# Redesigning a minibinder against MraZ

The target is the transcriptional regulator MraZ: MFRGSFEHAIDDKGRLSIPARYREILKRRRERELILVDPLFDACIVAYPIKAWQQIEQNLLSHGNSDRKFREYARLISAHAVESTVDSQGRILIPPQLREKADLRRDVVIVGVLDKIEIWNRERWTSFCAQERDPEDYAGKLAELGIRV

The starting minibinder is: GAEQERKIRALLEEFQERAEGLDDEEAAGVARELLREAAEALTPAAFVRFYNAVNFLEENGEADEAELQEIITGDFDERELEYYYRDIEALLQ

Co-folded model of the target and the binder:
């Protein structure tokens, strides 16, 4: 599982070094491919290991023909999904279109979110973390799902 | 430069000799020992290059000379290197 946050930088060619802890996880699982996705509803770019993305694809396929909204969502997210392989120097390439959509500049924060990695503009991540939040909003939802933290 | 490249190659040779015949977990232990040694002996750029070369060998089992040369002479911008070096160093705690 991916955890923690790491300050990193995107170079002039749009390449981003994968945090060493995440690279170890990927190496242990023999995964070198990430699928970069614009999540449509969040201010970041998401990177899925290929096996995690394949599970999302299977879920979309099993429900896609039953609902027009699923078909639209599947089309939108798939049209912009990009494969990016971790190169010999530990980097992935983030295409300009995805960098523009998430306002990814030089300074980024890479965040582990269990089965996926999020890539945030540093200022956006700082603002997201600084936002005031009512713990009761989360406690109710967690209890509804039977999740204890 | 050339001195740092020679040091990287010596450490890689030691890694390959000590990791021969070991399983993945044991080889990773050797890699970690050598990374701690490298952190004291190499510049930050050379250290990151050594780290990348070790990972390449663990992932692929081998590397030809062209592959190794590309990795051990890899370029980094200054800010990228600073963040990545810190990240790798923290891994070794």

All structures and binding outcomes here are computed predictions, with no affinity measurements behind them.

## Helix 5 and its neighbours

Step 1 tests D87L against the reference, meaning the best design so far, initially the starting sequence. D87, in binder helix 5, rests on target P19 and A20 and hydrogen-bonds to the A20 backbone. The variant is predicted to lose much of its affinity. No reliable pose emerges; leucine cannot accept a hydrogen bond, so this spot may need a polar side chain.

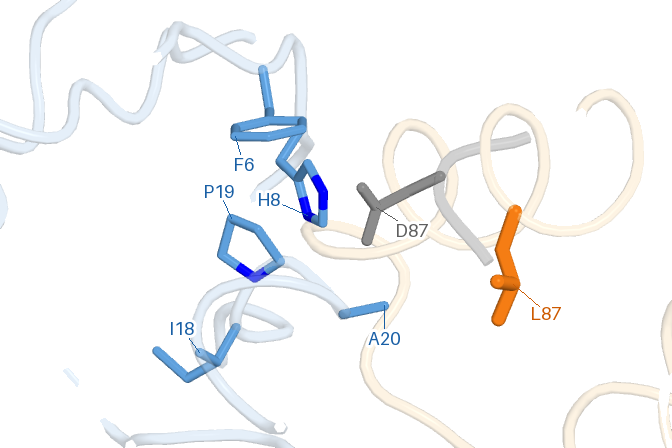
D87L overlaid on the reference pose near target P19 and A20, with the old side chain gray, the new one orange and target residues blue. Dashes in these pictures mark polar contacts in a single prediction; only those that persist from model to model count as bonds in the text.

Step 2 is D24N/Y84F/A90F. Binder D24, in helix 2, pairs with target R30. In helix 5, Y84 contacts target S17 and hydrogen-bonds to R23, while A90 grazes R21. It would seem that these changes leave predicted affinity far lower. The docking is uncertain, and the lost charge, lost hydroxyl and added bulk cannot be judged separately.

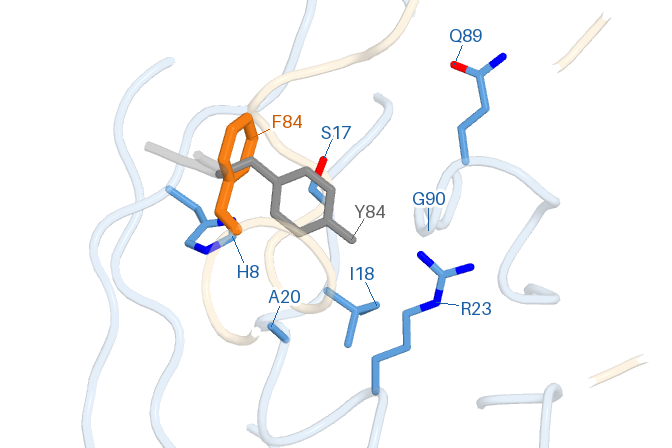
Y84F overlaid on the reference pose near target S17 and R23.

Step 3 is N52M/A66E/F76Y. N52, in helix 3, hydrogen-bonds to target R23 and the Q89 backbone; A66, in helix 4, has no lasting contact; loop residue F76 lies against target R91. Against the reference, the trio likely loses heavily on predicted binding. Again the placement is unreliable. Giving up N52's hydrogen bonds is one possible cause.

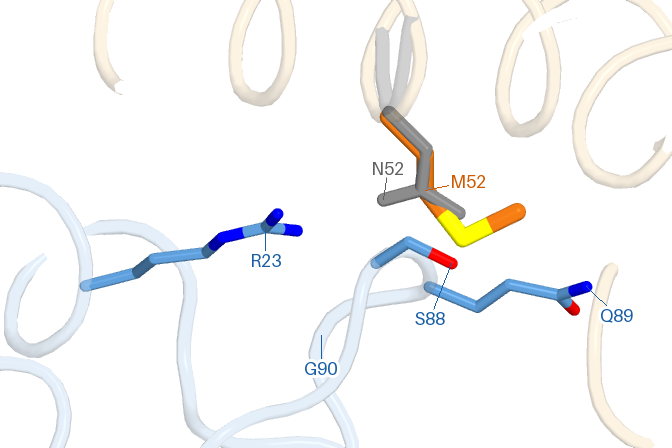
N52M overlaid on the reference pose near target R23 and Q89.

Step 4 is R79F. This helix 5 arginine touches target A9, R106 and D107, forming a salt bridge with D107 despite the positive R106 and R122 nearby. In the variant, the modelled interaction is greatly weakened. Phenylalanine touches only R106, suggesting that the D107 pairing is worth more than relief from charge repulsion.

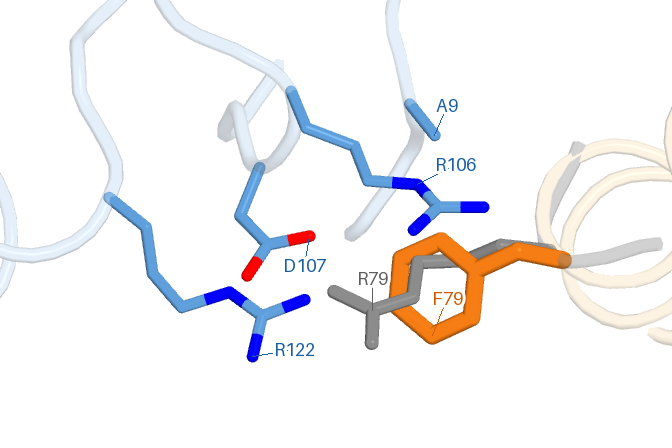
R79F with target A9, R106, D107 and R122.

Step 5 is Y84Q, replacing the tyrosine that contacts target S17 and R23. The binder bearing it is predicted to outperform the reference and takes its place. Q84 hydrogen-bonds to S17 while still resting against it. Elsewhere, binder Y51 gains packing on target A20 and R23 and binder E67 bonds to target S88, though some helix 3 contacts go. A slimmer polar side chain probably suits the serine and lets the binder settle differently.

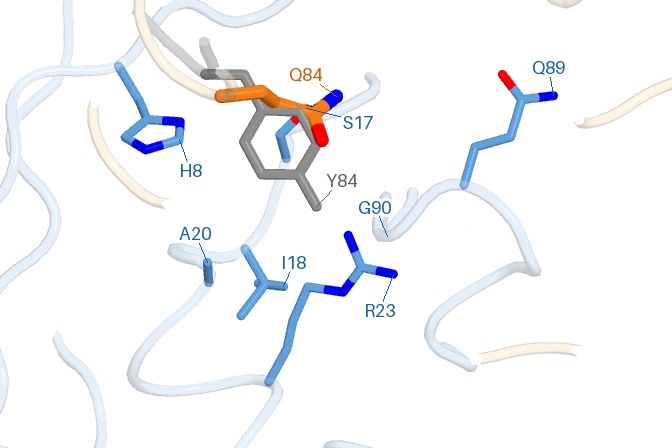
Y84Q with target S17, R23 and Q89.

## Helix 3 and the contacts around target R91

Step 6 is Y51N/E59Y/E80N. In helix 3, Y51 covers target A20 and R23 and bonds to E24, while E59 pairs with target R32. E80, in helix 5, bonds to target S17 and pairs with R91, close to the negative D11. The variant is expected to lose a great deal of affinity. Both asparagines only brush the target, and Y59 meets R32 without a salt bridge. Lost packing and lost charge pairing could both contribute.

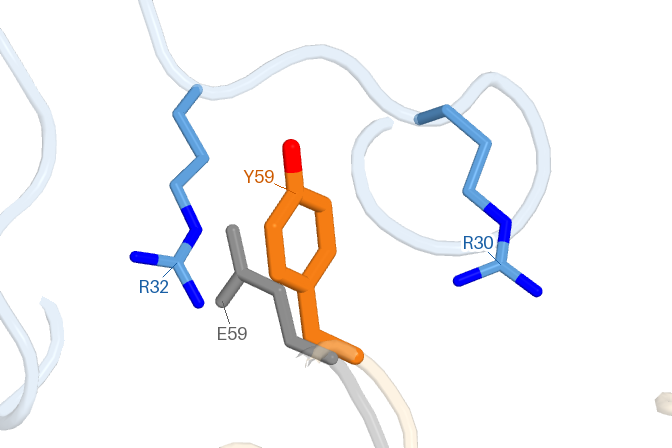
E59Y with target R30 and R32.

Step 7 is E80S, changing that glutamate beside target S17, R91 and D11 on its own. It would seem to leave predicted affinity about where it was, and the reference keeps E80. Serine hydrogen-bonds to the target A9 backbone. That bond and less repulsion from D11 may offset the missing salt bridge, which therefore looks dispensable.

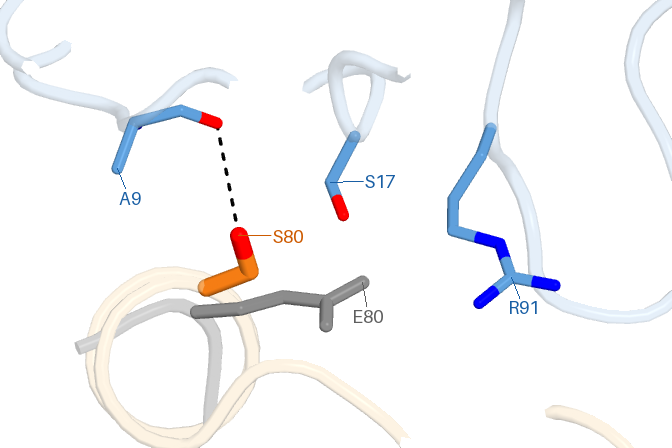
E80S with target A9, S17 and R91.

Step 8 is R32M/E59L/F76W. Binder R32, in helix 2, now only grazes target E24; E59 pairs with the target's own R32; F76 skims target Q89 and R91. Against the reference, this set likely loses on computed binding. M32 has no lasting contact, L59 leans on target K27, and W76 hydrogen-bonds to Q89. Binder D75 and E80 both lose their bonds to target R91, which may outweigh the gains.

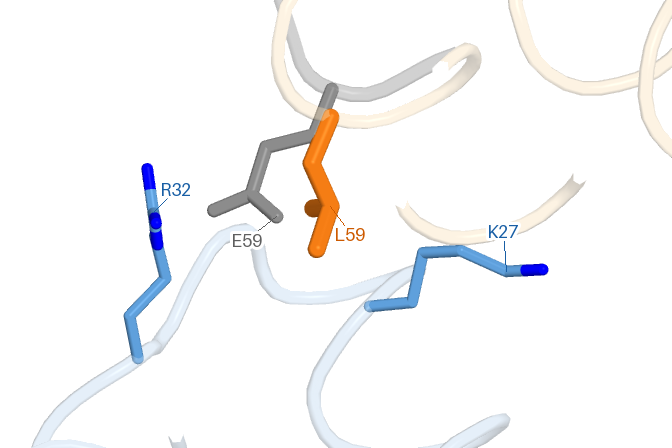
E59L with target K27 and R32.

Step 9 is F76L, isolating the loop residue that skims target Q89 and R91. In this variant, the modelled interaction is weakened. Leucine barely reaches Q89, and the D75 and E80 bonds to target R91 disappear again. With tryptophan accompanied by the same losses, phenylalanine may help position the loop despite its light direct contact.

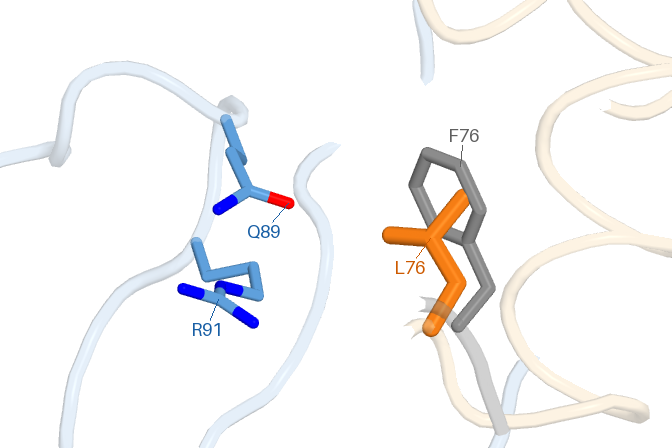
F76L with target Q89 and R91.

Step 10 is N55M/E67D/I88T. N55, in helix 3, hydrogen-bonds to target K27, E67 in helix 4 bonds to S88, and I88 in helix 5 sits on A20. The binder bearing these is predicted to underperform the reference. M55 spreads across target R23, E24 and K27, but the shorter D67 loses its contact and T88 hardly reaches A20. The new packing apparently fails to cover the losses.

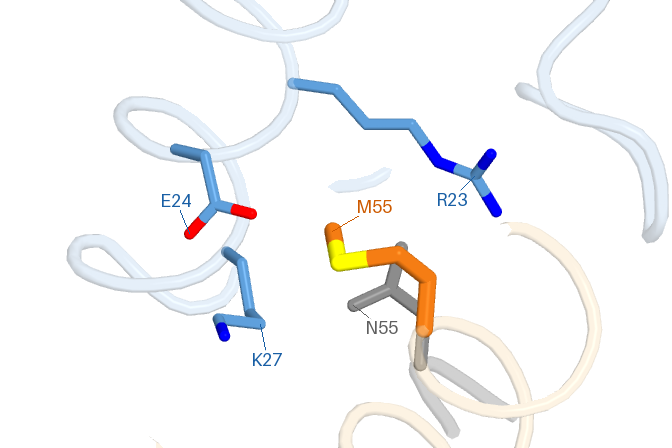
N55M with target R23, E24 and K27.

## The loop and the face of helix 5

Step 11 is D77Q/Q84Y/D87T. Loop residue D77 forms a salt bridge with target R106, Q84 bonds to S17, and D87 now bonds to H8. The variant is expected to lose affinity sharply. There is no dependable pose to inspect. It undoes step 5 and removes acidic groups at 77 and 87, so several causes are plausible.

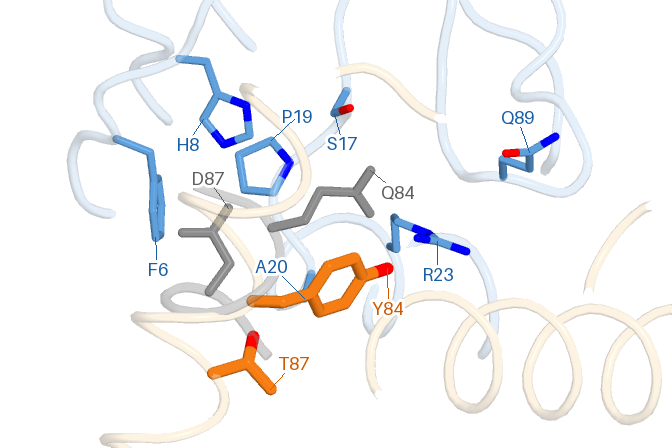
D87T and Q84Y overlaid on the reference pose near target H8, S17 and P19.

Step 12 is I88R, at the isoleucine resting on target A20. It would seem that I88R leaves predicted affinity much lower. Arginine still touches A20 but brings its positive charge close to target R23, and binder D87 loses its bond to H8. Repulsion is the likely problem.

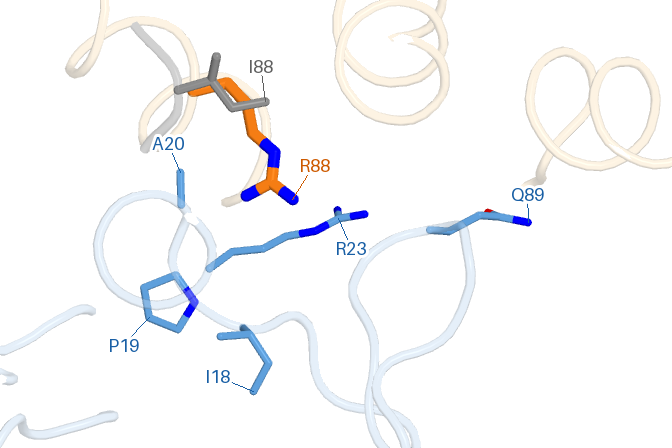
I88R with target A20 and R23.

Step 13 is N52W/D77E/E80Q. N52 bonds to target R23 and touches Q89, D77 pairs with R106, and E80 engages S17 and R91. Against the reference, the combination likely loses by a wide margin on modelled binding. W52 covers target R23, Q89 and G90 without hydrogen bonding, E77 keeps its salt bridge, and Q80 bonds to the A9 and R15 backbones. Binder Y51 loses its packing on target A20 and R23, perhaps displaced by the tryptophan, though no change is isolated.

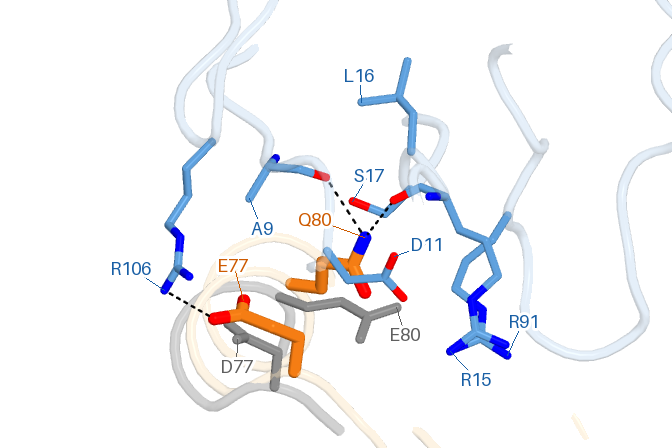
E80Q and D77E with target A9, R15, S17, R91 and R106.

Step 14 is D75Y, at a loop residue whose backbone hydrogen-bonds to target R91. In the variant, the predicted interaction is much weaker. Tyrosine only brushes Q89 and R91, and the bond is gone. E80S loses that bond harmlessly, so the contacts do not fully explain this; aspartate may also shape the loop or complement the nearby positive charge.

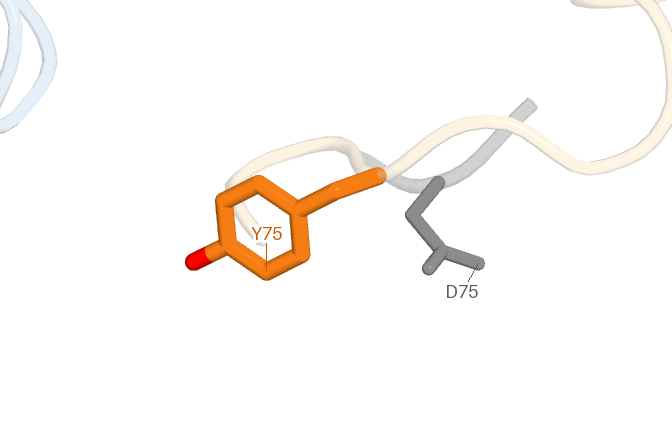
Close-up of D75Y, with no target residue near enough to be drawn.

Step 15 is L91A. Near the end of helix 5, this leucine lies across target A20, R21 and E24. The binder bearing alanine is predicted to underperform the reference. A91 scarcely reaches those residues, and binder Y51 and I88 also lose their hold on A20. Leucine probably supports a shared patch of nonpolar packing.

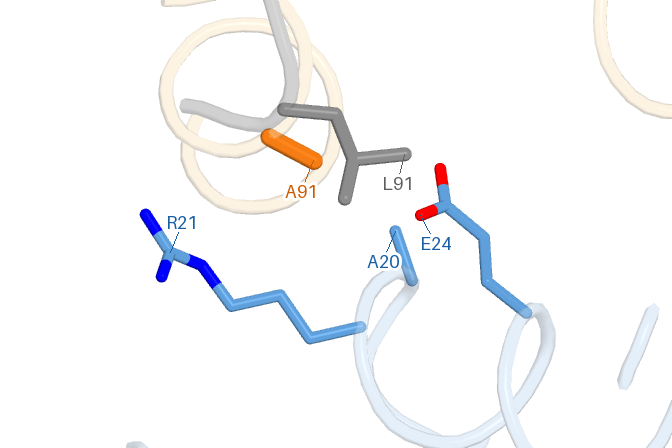
L91A with target A20, R21 and E24.

## Contacts around target K27 and Q89

Step 16 is A41V/E59I/G74A. A41, in helix 2, has no lasting target contact, E59 pairs with target R32, and loop residue G74 grazes Q89. The variant is predicted to gain affinity and becomes the reference. V41 stays off the interface, I59 lies against target K27 and R32, and A74 meets Q89. Binder Q84 also gains a bond to the Q89 backbone. Packing on the carbon stems of these long side chains may repay the lost salt bridge, but the credit belongs to the set.

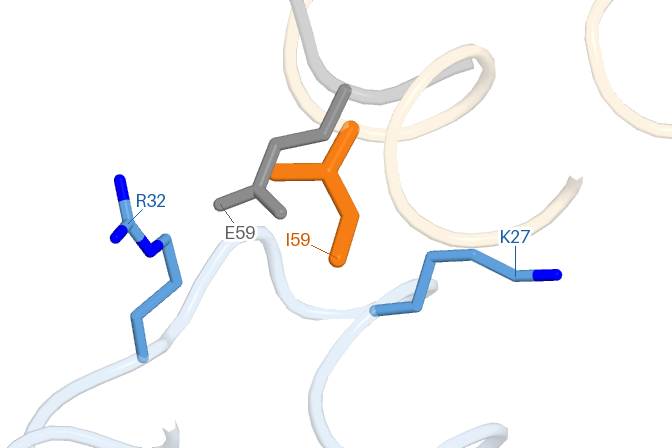
E59I with target K27 and R32.

Step 17 is L22I/N52D/Q84M. Loop residue L22 makes no regular target contact, N52 bonds to target R23, and Q84 bonds to S17 and the Q89 backbone. It would seem that these changes leave computed affinity lower. I22 remains uninvolved and D52 gains a salt bridge with R23, while M84 touches S17 without hydrogen bonding. Losing glutamine's bonds is a plausible, unisolated cause.

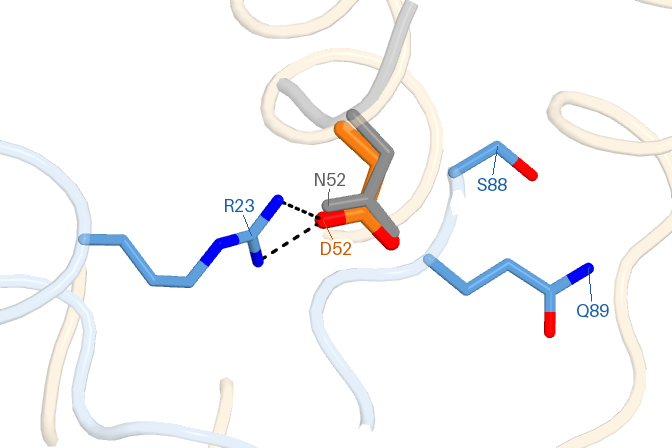
N52D with target R23, S88 and Q89.

Step 18 is I71Y/D77E/I88W. I71, in helix 4, rests on target S88, D77 pairs with R106, and I88 sits on A20. Against the reference, this set likely loses badly on predicted binding. Y71 still meets S88, but binder F56 no longer does, and W88 barely reaches A20. E77 keeps its salt bridge while approaching target D11 and D12. Poor fit and repulsion may both matter.

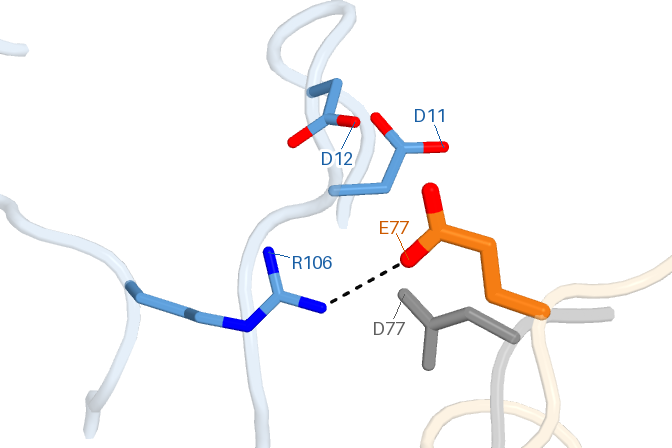
D77E with target D11, D12 and R106.

## What MraZ wants from a binder

The best design is the step 16 variant, carrying A41V/E59I/G74A/Y84Q. It is predicted to bind far better than the start, with a confidently modelled interface.

Its sequence is: GAEQERKIRALLEEFQERAEGLDDEEAAGVARELLREAAEVLTPAAFVRFYNAVNFLEINGEADEAELQEIITADFDERELEYQYRDIEALLQ

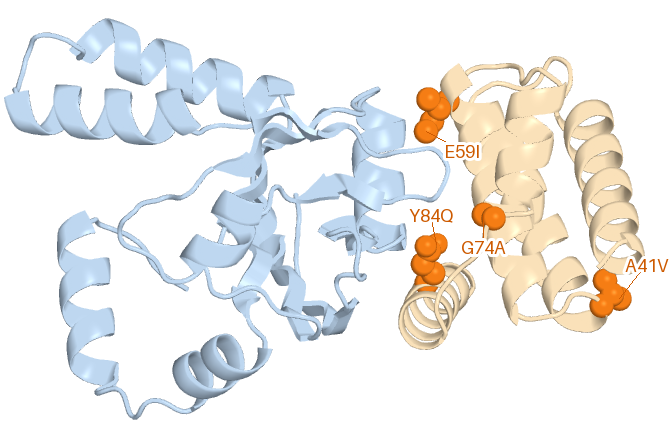
The final complex, with the target pale blue, the binder pale orange and side chains that differ from the start as orange spheres.

The predictions favor a helix 5 that combines specific polar contacts with compact packing. Keep binder R79 opposite target D107, glutamine at 84 for S17 and the Q89 backbone, and aspartate at 87 by H8 and P19. Around target A20, keep nonpolar I88 and L91, alongside Y51 from helix 3. Position 80 accepts serine as well as glutamate.

In the loop, the predictions favor D75 and F76 near target R91. With less certainty, since they are tested only in combinations, they also favor N52 by target R23, D77 by R106, and V41, I59 and A74 together.

Avoid positive charge at binder position 88, shrinking L91 to alanine, and swapping R79, D75 or D87 for bulky uncharged residues. Be wary of adding aromatic bulk for its own sake: every variant here that introduces a new aromatic side chain is predicted to bind worse, even when that side chain gains contacts.